# A minibinder for a helical face of a response regulator

The binder covers a largely helical surface on a putative two-component system response regulator from Gammaproteobacteria. This surface combines a nonpolar patch with several arginines and a rim of polar loops.

Target sequence: MARRPKQAQPPLLELGALRIDQRAHRALAHGQVIPLTPREFALLSLLARHRGRVFTRNEILERTAGSDSESSERSVEALVFGLRRKLAAASLDGLVQTRRGIGYLIP

Starting binder: SNMTAKEAEKAFYDLLEELGISAEDFFERIESGELPYDPSELDPDNPDAFHQLKYFAHKILEGN

This is the structural model for those sequences.
Amino acid sequence: MARRPKQAQPPLLELGALRIDQRAHRALAHGQVIPLTPREFALLSLLARHRGRVFTRNEILERTAGSDSESSERSVEALVFGLRRKLAAASLDGLVQTRRGIGYLIP
Amino acid sequence: SNMTAKEAEKAFYDLLEELGISAEDFFERIESGELPYDPSELDPDNPDAFHQLKYFAHKILEGN
């Protein structure tokens, strides 16, 4: 299967009413911008790009914190909760799921 | 007050440890609503524990 374009990820991800514009760092629900922080956008993008993959707390911390490792106590749970609240306010309830004791995914 | 997200995070996890509950469980209980968090389940000697956890959690969320 040929890729369009080669080795480049699509600039837009679409999951139902959700659109993720990775170049603009914006997420839209039903055409309306969801007011995500940079960390919340990073988490949403990570999970949406790898649907069905469970990401552990440490993987999420690494992927959403960039290279800053001083915060070993950053709460991934609070990050997920904040993202879920904003998705729910945009009528996207239940998108991010928990696998207790393991991590989080978008199925 | 103007508690920082880092300060709230430390206080949050310290209180969770004192109460013997996990952050995962705390947030899942708030989200689900099926088993609402009963303040009397936390610490009868600290009746404000649930409100303290909520306050710290909100401060953490403001910093994210």

All structures and binding effects here are computed, not measured, and may be mistaken. Each candidate is compared with the incumbent, the best design so far.

## 1. Glu9Asp and Ile30Arg

What follows from mutating the binder's first and second helices together?

Result: The pair is expected to reduce affinity. Binder Glu9 lies against target Glu73, Arg74 and Ser75, hydrogen-bonding to the Ser75 backbone, while Ile30 rests on target Phe81. The candidate has no reliable pose, but a shorter reach or a charge beside the ring could be responsible.

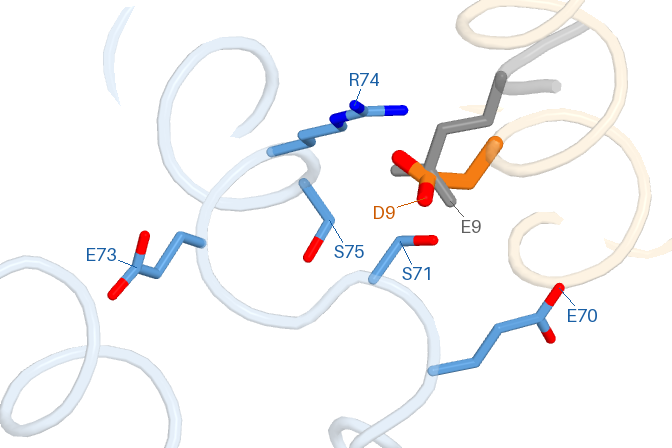
Glu9Asp near target Glu73, Arg74 and Ser75, with the old side chain gray, the new one orange and target residues blue. These views use one predicted model apiece and draw its polar contacts as dashes; a bond that most other predictions lack is treated as absent in the text.

## 2. Phe27Lys and Glu28Asp

How do these neighboring mutations in the second helix fare?

Result: They come out behind in the prediction. Binder Phe27 sits against target Glu77, Ala78 and Phe81, and Glu28 forms a salt bridge with target Arg100. The new placement is uncertain, though lysine seems a poor substitute for a ring on a mostly nonpolar patch.

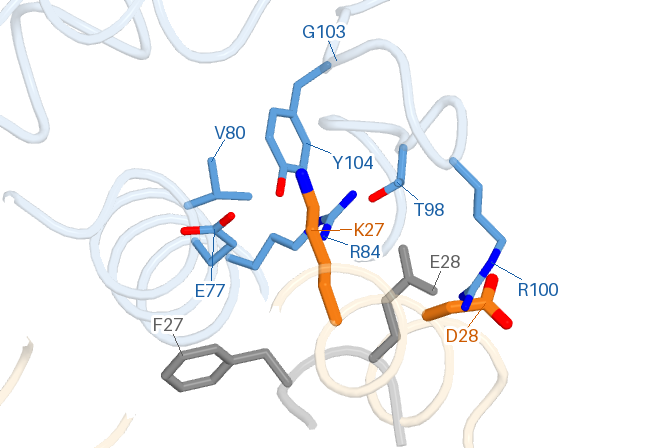
Phe27Lys and Glu28Asp, overlaid on the earlier pose, near target Glu77, Arg84 and Arg100.

## 3. Glu24Arg and Leu61Phe

What do larger side chains in the second and third helices do?

Result: The combination is predicted to be harmful. Binder Glu24 hydrogen-bonds to the backbone of target Gly101, and Leu61 touches target Ala78 and Phe81. With no dependable pose, repulsion from nearby target arginines and crowding by the new ring are both only possibilities.

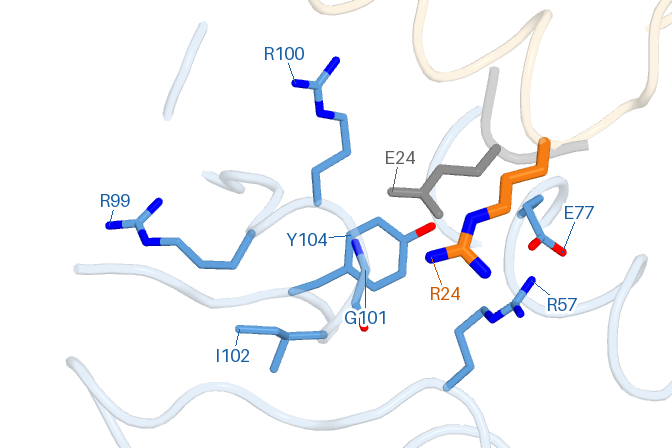
Glu24Arg near target Arg57, Arg100 and Gly101.

## 4. Phe27Met

Can a flexible nonpolar chain replace this aromatic ring?

Result: Methionine is expected to reduce affinity. Its contacts cannot be placed with confidence. Since this mutation comes alone, it suggests that greasiness is not enough: the target's Ala78 and Phe81 patch may need the broad, rigid shape of binder Phe27.

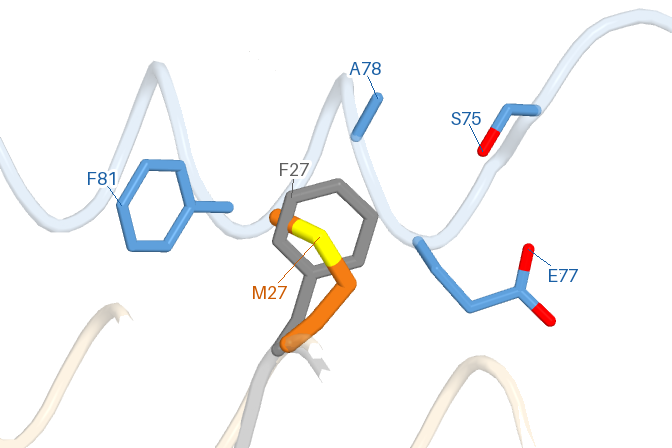
Phe27Met, overlaid on the earlier pose, near target Glu77, Ala78 and Phe81.

## 5. Phe27Thr and Asn64Glu

What happens when the second helix and the binder's last residue both change?

Result: This candidate falls behind in the prediction. Binder Asn64 touches target Leu79 and hydrogen-bonds through backbone to target Thr37. The new arrangement is unresolved. Small, polar threonine probably covers less than Phe27 does, although its effect cannot be separated from the glutamate's.

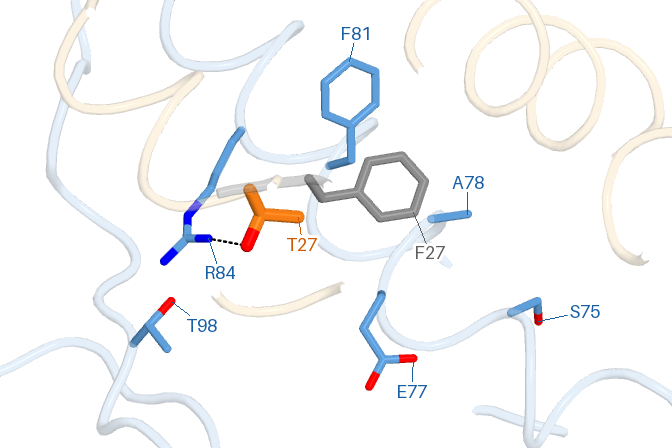
Phe27Thr near target Glu77, Ala78 and Phe81.

## 6. Asp25Glu

Does lengthening an acid in the second helix matter?

Result: The mutation is predicted to be harmless, with no clear gain, so the incumbent stays. Binder Asp25 pairs with target Arg100. Glutamate keeps the charge, but the model is too uncertain to show whether the salt bridge survives.

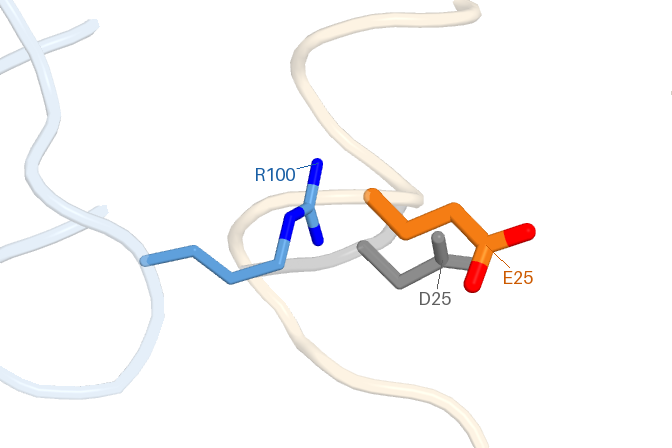
Asp25Glu beside target Arg100.

## 7. Glu9His and Glu31Lys

What is the effect of replacing these two binder glutamates?

Result: Affinity is expected to drop. Binder Glu31 lies on target Phe81 and forms a salt bridge with Arg84, so lysine would set like charges together. Histidine may also disturb the hydrogen bond from Glu9 to target Ser75. No trustworthy pose settles the matter.

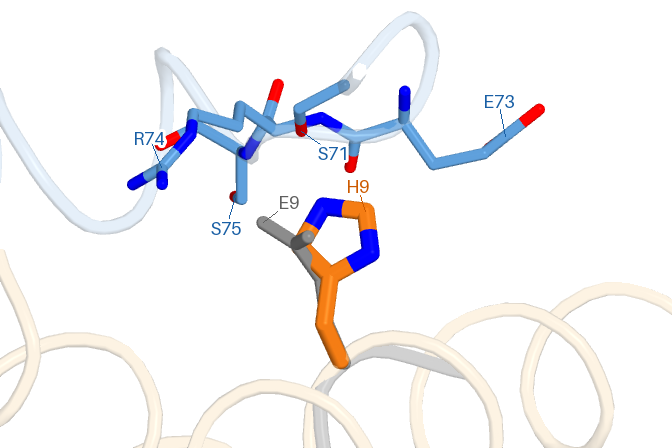
Glu9His, overlaid on the earlier pose, near target Glu73, Arg74 and Ser75.

## 8. Glu28Asp and Glu41Asp

How does the binder respond to shorter acids in a helix and a loop?

Result: The candidate comes out about level in the prediction and is not adopted. Binder Asp28 keeps the bridge to target Arg100 and adds one to Arg84, while position 41 makes no lasting target contact in either form. Binder Asn64 also gains a hydrogen bond to target Arg39. This tolerance points to Phe27Lys as the likelier problem in candidate 2.

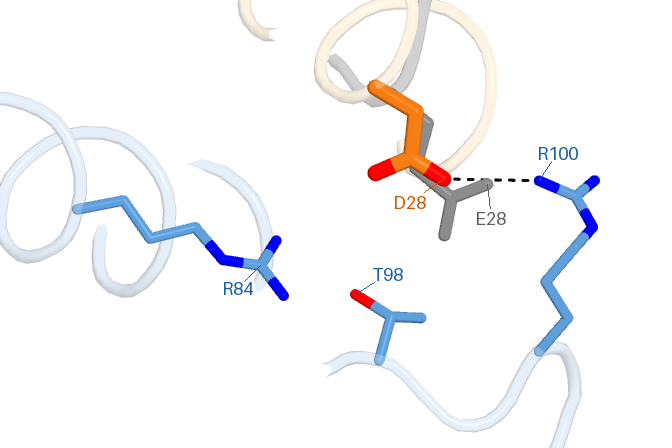
Glu28Asp with target Arg84, Thr98 and Arg100.

## 9. Glu31Asp and Leu61Phe

What comes of shortening one side chain and enlarging another?

Result: Together they are predicted to be harmful. No firm pose emerges. Aspartate may reach target Phe81 and Arg84 less well than binder Glu31. Leu61Phe also appears in candidate 3, hinting at limited room beside target Ala78, but it is never tested alone.

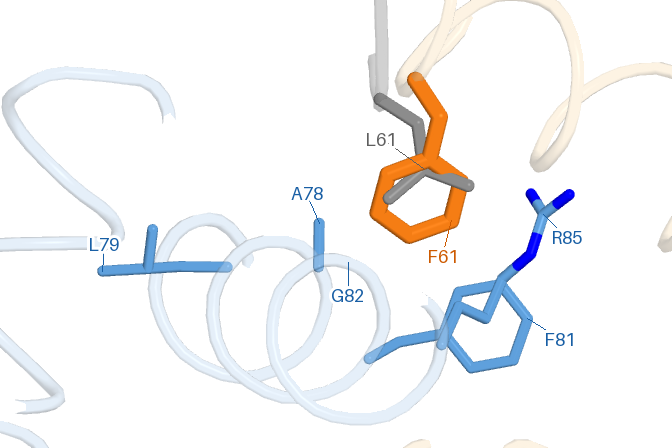
Leu61Phe near target Ala78, Phe81 and Gly82.

## 10. Ala23Trp and Glu31Gln

How do a bulky ring and a neutral amide fare in the second helix?

Result: The prediction puts them behind the incumbent. Binder Ala23 sits against target Glu77, where tryptophan may not fit, and glutamine cannot keep the salt bridge to target Arg84. Both explanations are tentative, because the binding geometry is unclear.

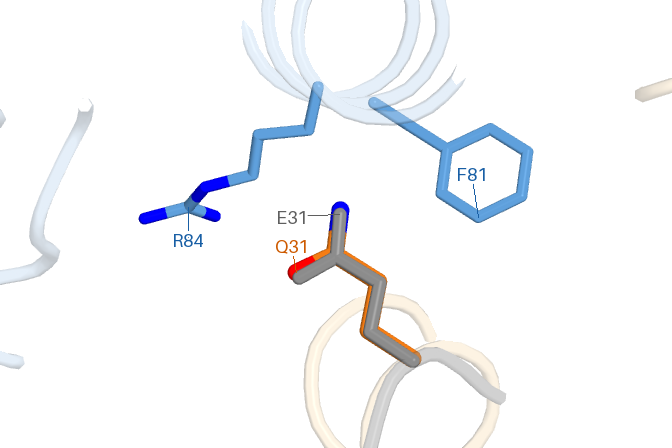
Glu31Gln, overlaid on the earlier pose, beside target Phe81 and Arg84.

## 11. Glu31Tyr

What does an aromatic ring do in place of this acid?

Result: It is expected to enhance affinity greatly, and the candidate becomes the incumbent. Binder Tyr31 gives up the salt bridge but lies against target Phe81, Arg84 and Arg85. Rings pair well with both aromatic and arginine side chains, which plausibly explains the gain. Meanwhile, binder Glu28 switches its bridge from target Arg100 to Arg84 and hydrogen-bonds to Thr98, so Arg84 still has an acidic partner.

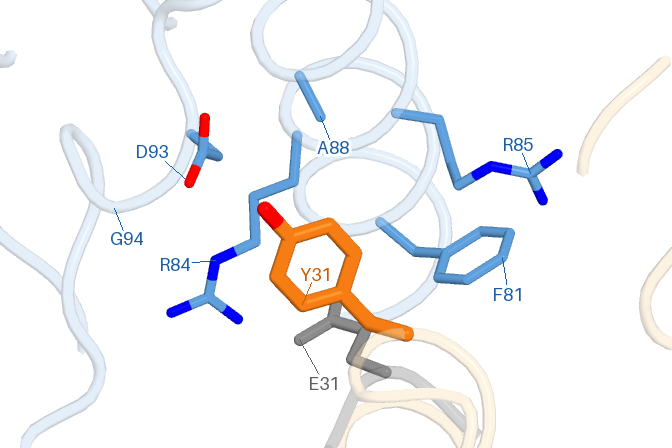
Glu31Tyr with target Phe81, Arg84 and Arg85.

## 12. Tyr31Arg and Ile60Leu

How does the incumbent take mutations in its second and third helices?

Result: It is expected to lose a great deal of affinity. The pose becomes unreliable. Arginine would replace binder Tyr31 with a positive charge facing target Arg84 and Arg85, a likely source of repulsion. Losing the fit of binder Ile60 against target Ala78 could contribute.

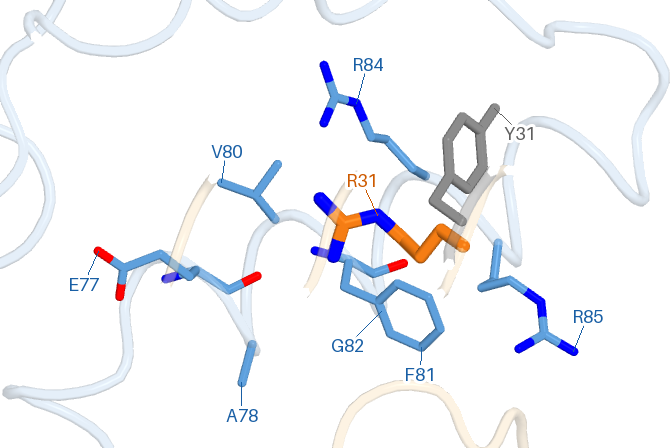
Tyr31Arg, overlaid on the earlier pose, near target Phe81, Arg84 and Arg85.

## 13. Glu24Met and Glu28Asp

What if one acid becomes nonpolar and another shorter?

Result: The pair is predicted to be harmful. Binder Met24 still touches target Thr98 and Arg100 and adds Gly103 and Tyr104, but loses the hydrogen bond to Gly101. Asp28 keeps its partners, while binder Asn64 loses target Thr37 and Leu79. The added packing apparently fails to offset these losses.

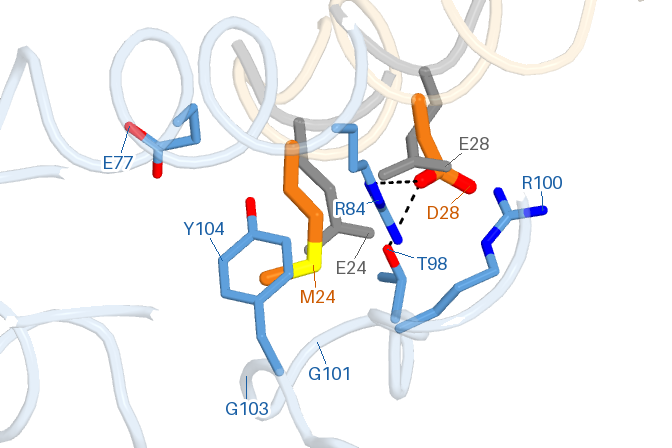
Glu24Met and Glu28Asp near target Arg84, Thr98, Arg100 and Gly101.

## 14. Ala23Lys

What does a long, basic side chain do here?

Result: Lysine is expected to reduce affinity. Binder Lys23 still touches target Glu77 and adds a hydrogen bond to the Arg74 backbone, but approaches the like-charged Arg57. Binder Tyr13 loses its hydrogen bond to Glu77, and Asn64 loses its contacts. Repulsion and displacement probably outweigh the gains, which include binder Tyr37 meeting target Phe81.

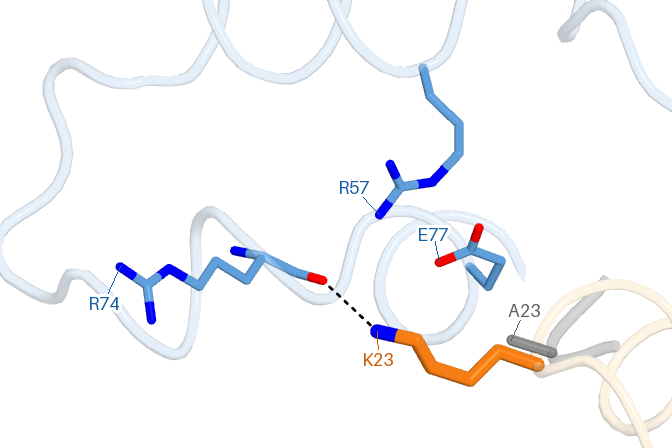
Ala23Lys among target Arg57, Arg74 and Glu77.

## 15. Tyr31Trp and Leu61Val

How does a larger ring fare alongside a smaller aliphatic residue?

Result: This candidate comes out ahead in the prediction, and both mutations carry forward. Binder Trp31 keeps target Phe81, Arg84 and Arg85 and extends to Ala88. Val61 retains target Ala78 but loses Phe81. Wider coverage or looser crowding could help, and neither mutation can take sole credit.

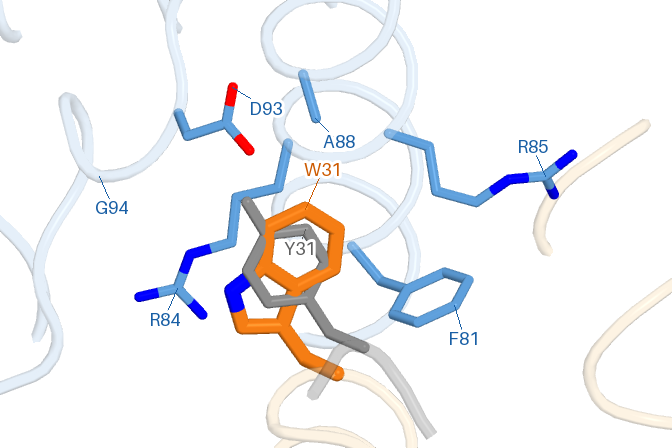
Tyr31Trp with target Phe81, Arg84, Arg85 and Ala88.

## 16. Glu28Asp and Trp31Tyr

What happens when both of these second-helix side chains shrink?

Result: The prediction places the candidate behind. Binder Asp28 keeps target Arg84 and Thr98, but Tyr31 no longer reaches Ala88. Binder Glu24 loses a salt bridge with target Arg100 while gaining contact with Thr98, and Val61 meets Phe81. The lost bridge may matter, but the cause is not isolated.

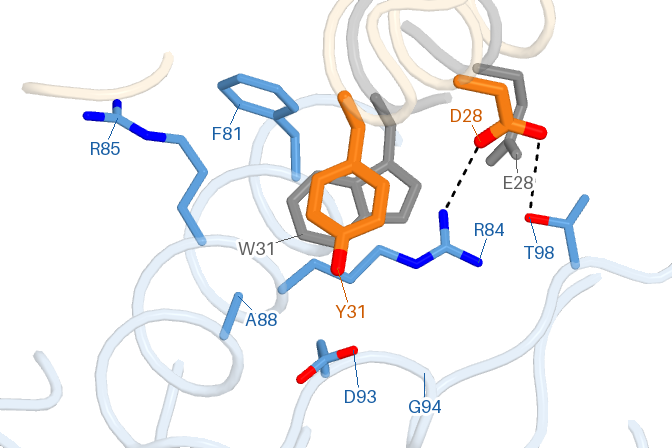
Trp31Tyr and Glu28Asp near target Phe81, Arg84, Ala88 and Thr98.

## 17. Trp31Tyr and Leu35Ile

What does the smaller ring do together with a loop mutation?

Result: The pair is expected to enhance affinity substantially, and both are kept. Binder Tyr31 touches only target Phe81 and Arg84, and position 35 has no persistent target contact before or after. However, binder Tyr37 now lies on target Phe81 and Arg85, and Val61 reaches Phe81. Isoleucine may reposition the loop, though this is an inference. Given candidate 16, the ring swap alone seems an unlikely explanation.

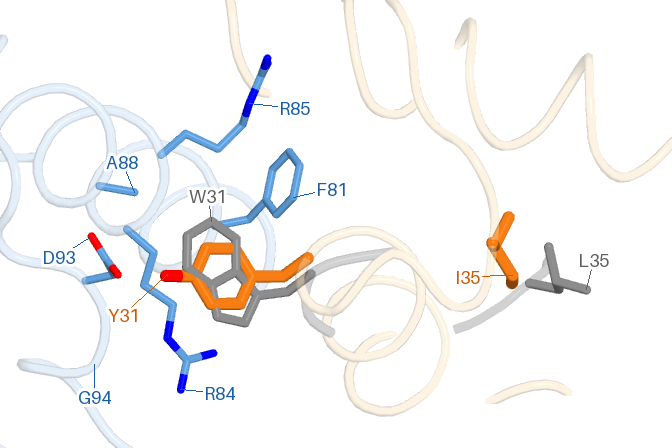
Trp31Tyr and Leu35Ile, shown with target Phe81, Arg84 and Arg85.

## What the target wants

Candidate 17 is the best overall, carrying Glu31Tyr, Leu35Ile and Leu61Val. It comes out far ahead of the start in the prediction, with a confidently modelled interface.

Final binder: SNMTAKEAEKAFYDLLEELGISAEDFFERIYSGEIPYDPSELDPDNPDAFHQLKYFAHKIVEGN

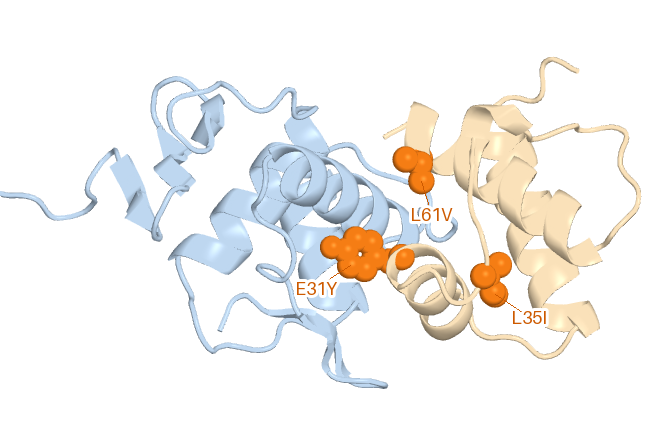
The final complex, with the target pale blue, the binder pale orange and side chains that differ from the start as orange spheres.

The predictions favor a nonpolar cluster around target Ala78 and Phe81: binder Phe27, an aromatic at 31, Tyr37, and aliphatic residues at 30, 60 and 61. Ile35 may support it indirectly.

Around that cluster, they favor binder acids at 24, 25 and 28, facing target Arg84, Thr98, Arg100 and Gly101. Binder Glu9 and Tyr13 hydrogen-bond along the target's Arg74 to Glu77 stretch, and Asn64 contacts target Thr37, Arg39 and Leu79.

They disfavor replacing binder Phe27, enlarging Ala23, and putting positive charges near the target's arginines. Phenylalanine at binder position 61 is also suspect, though that evidence comes only from paired mutations.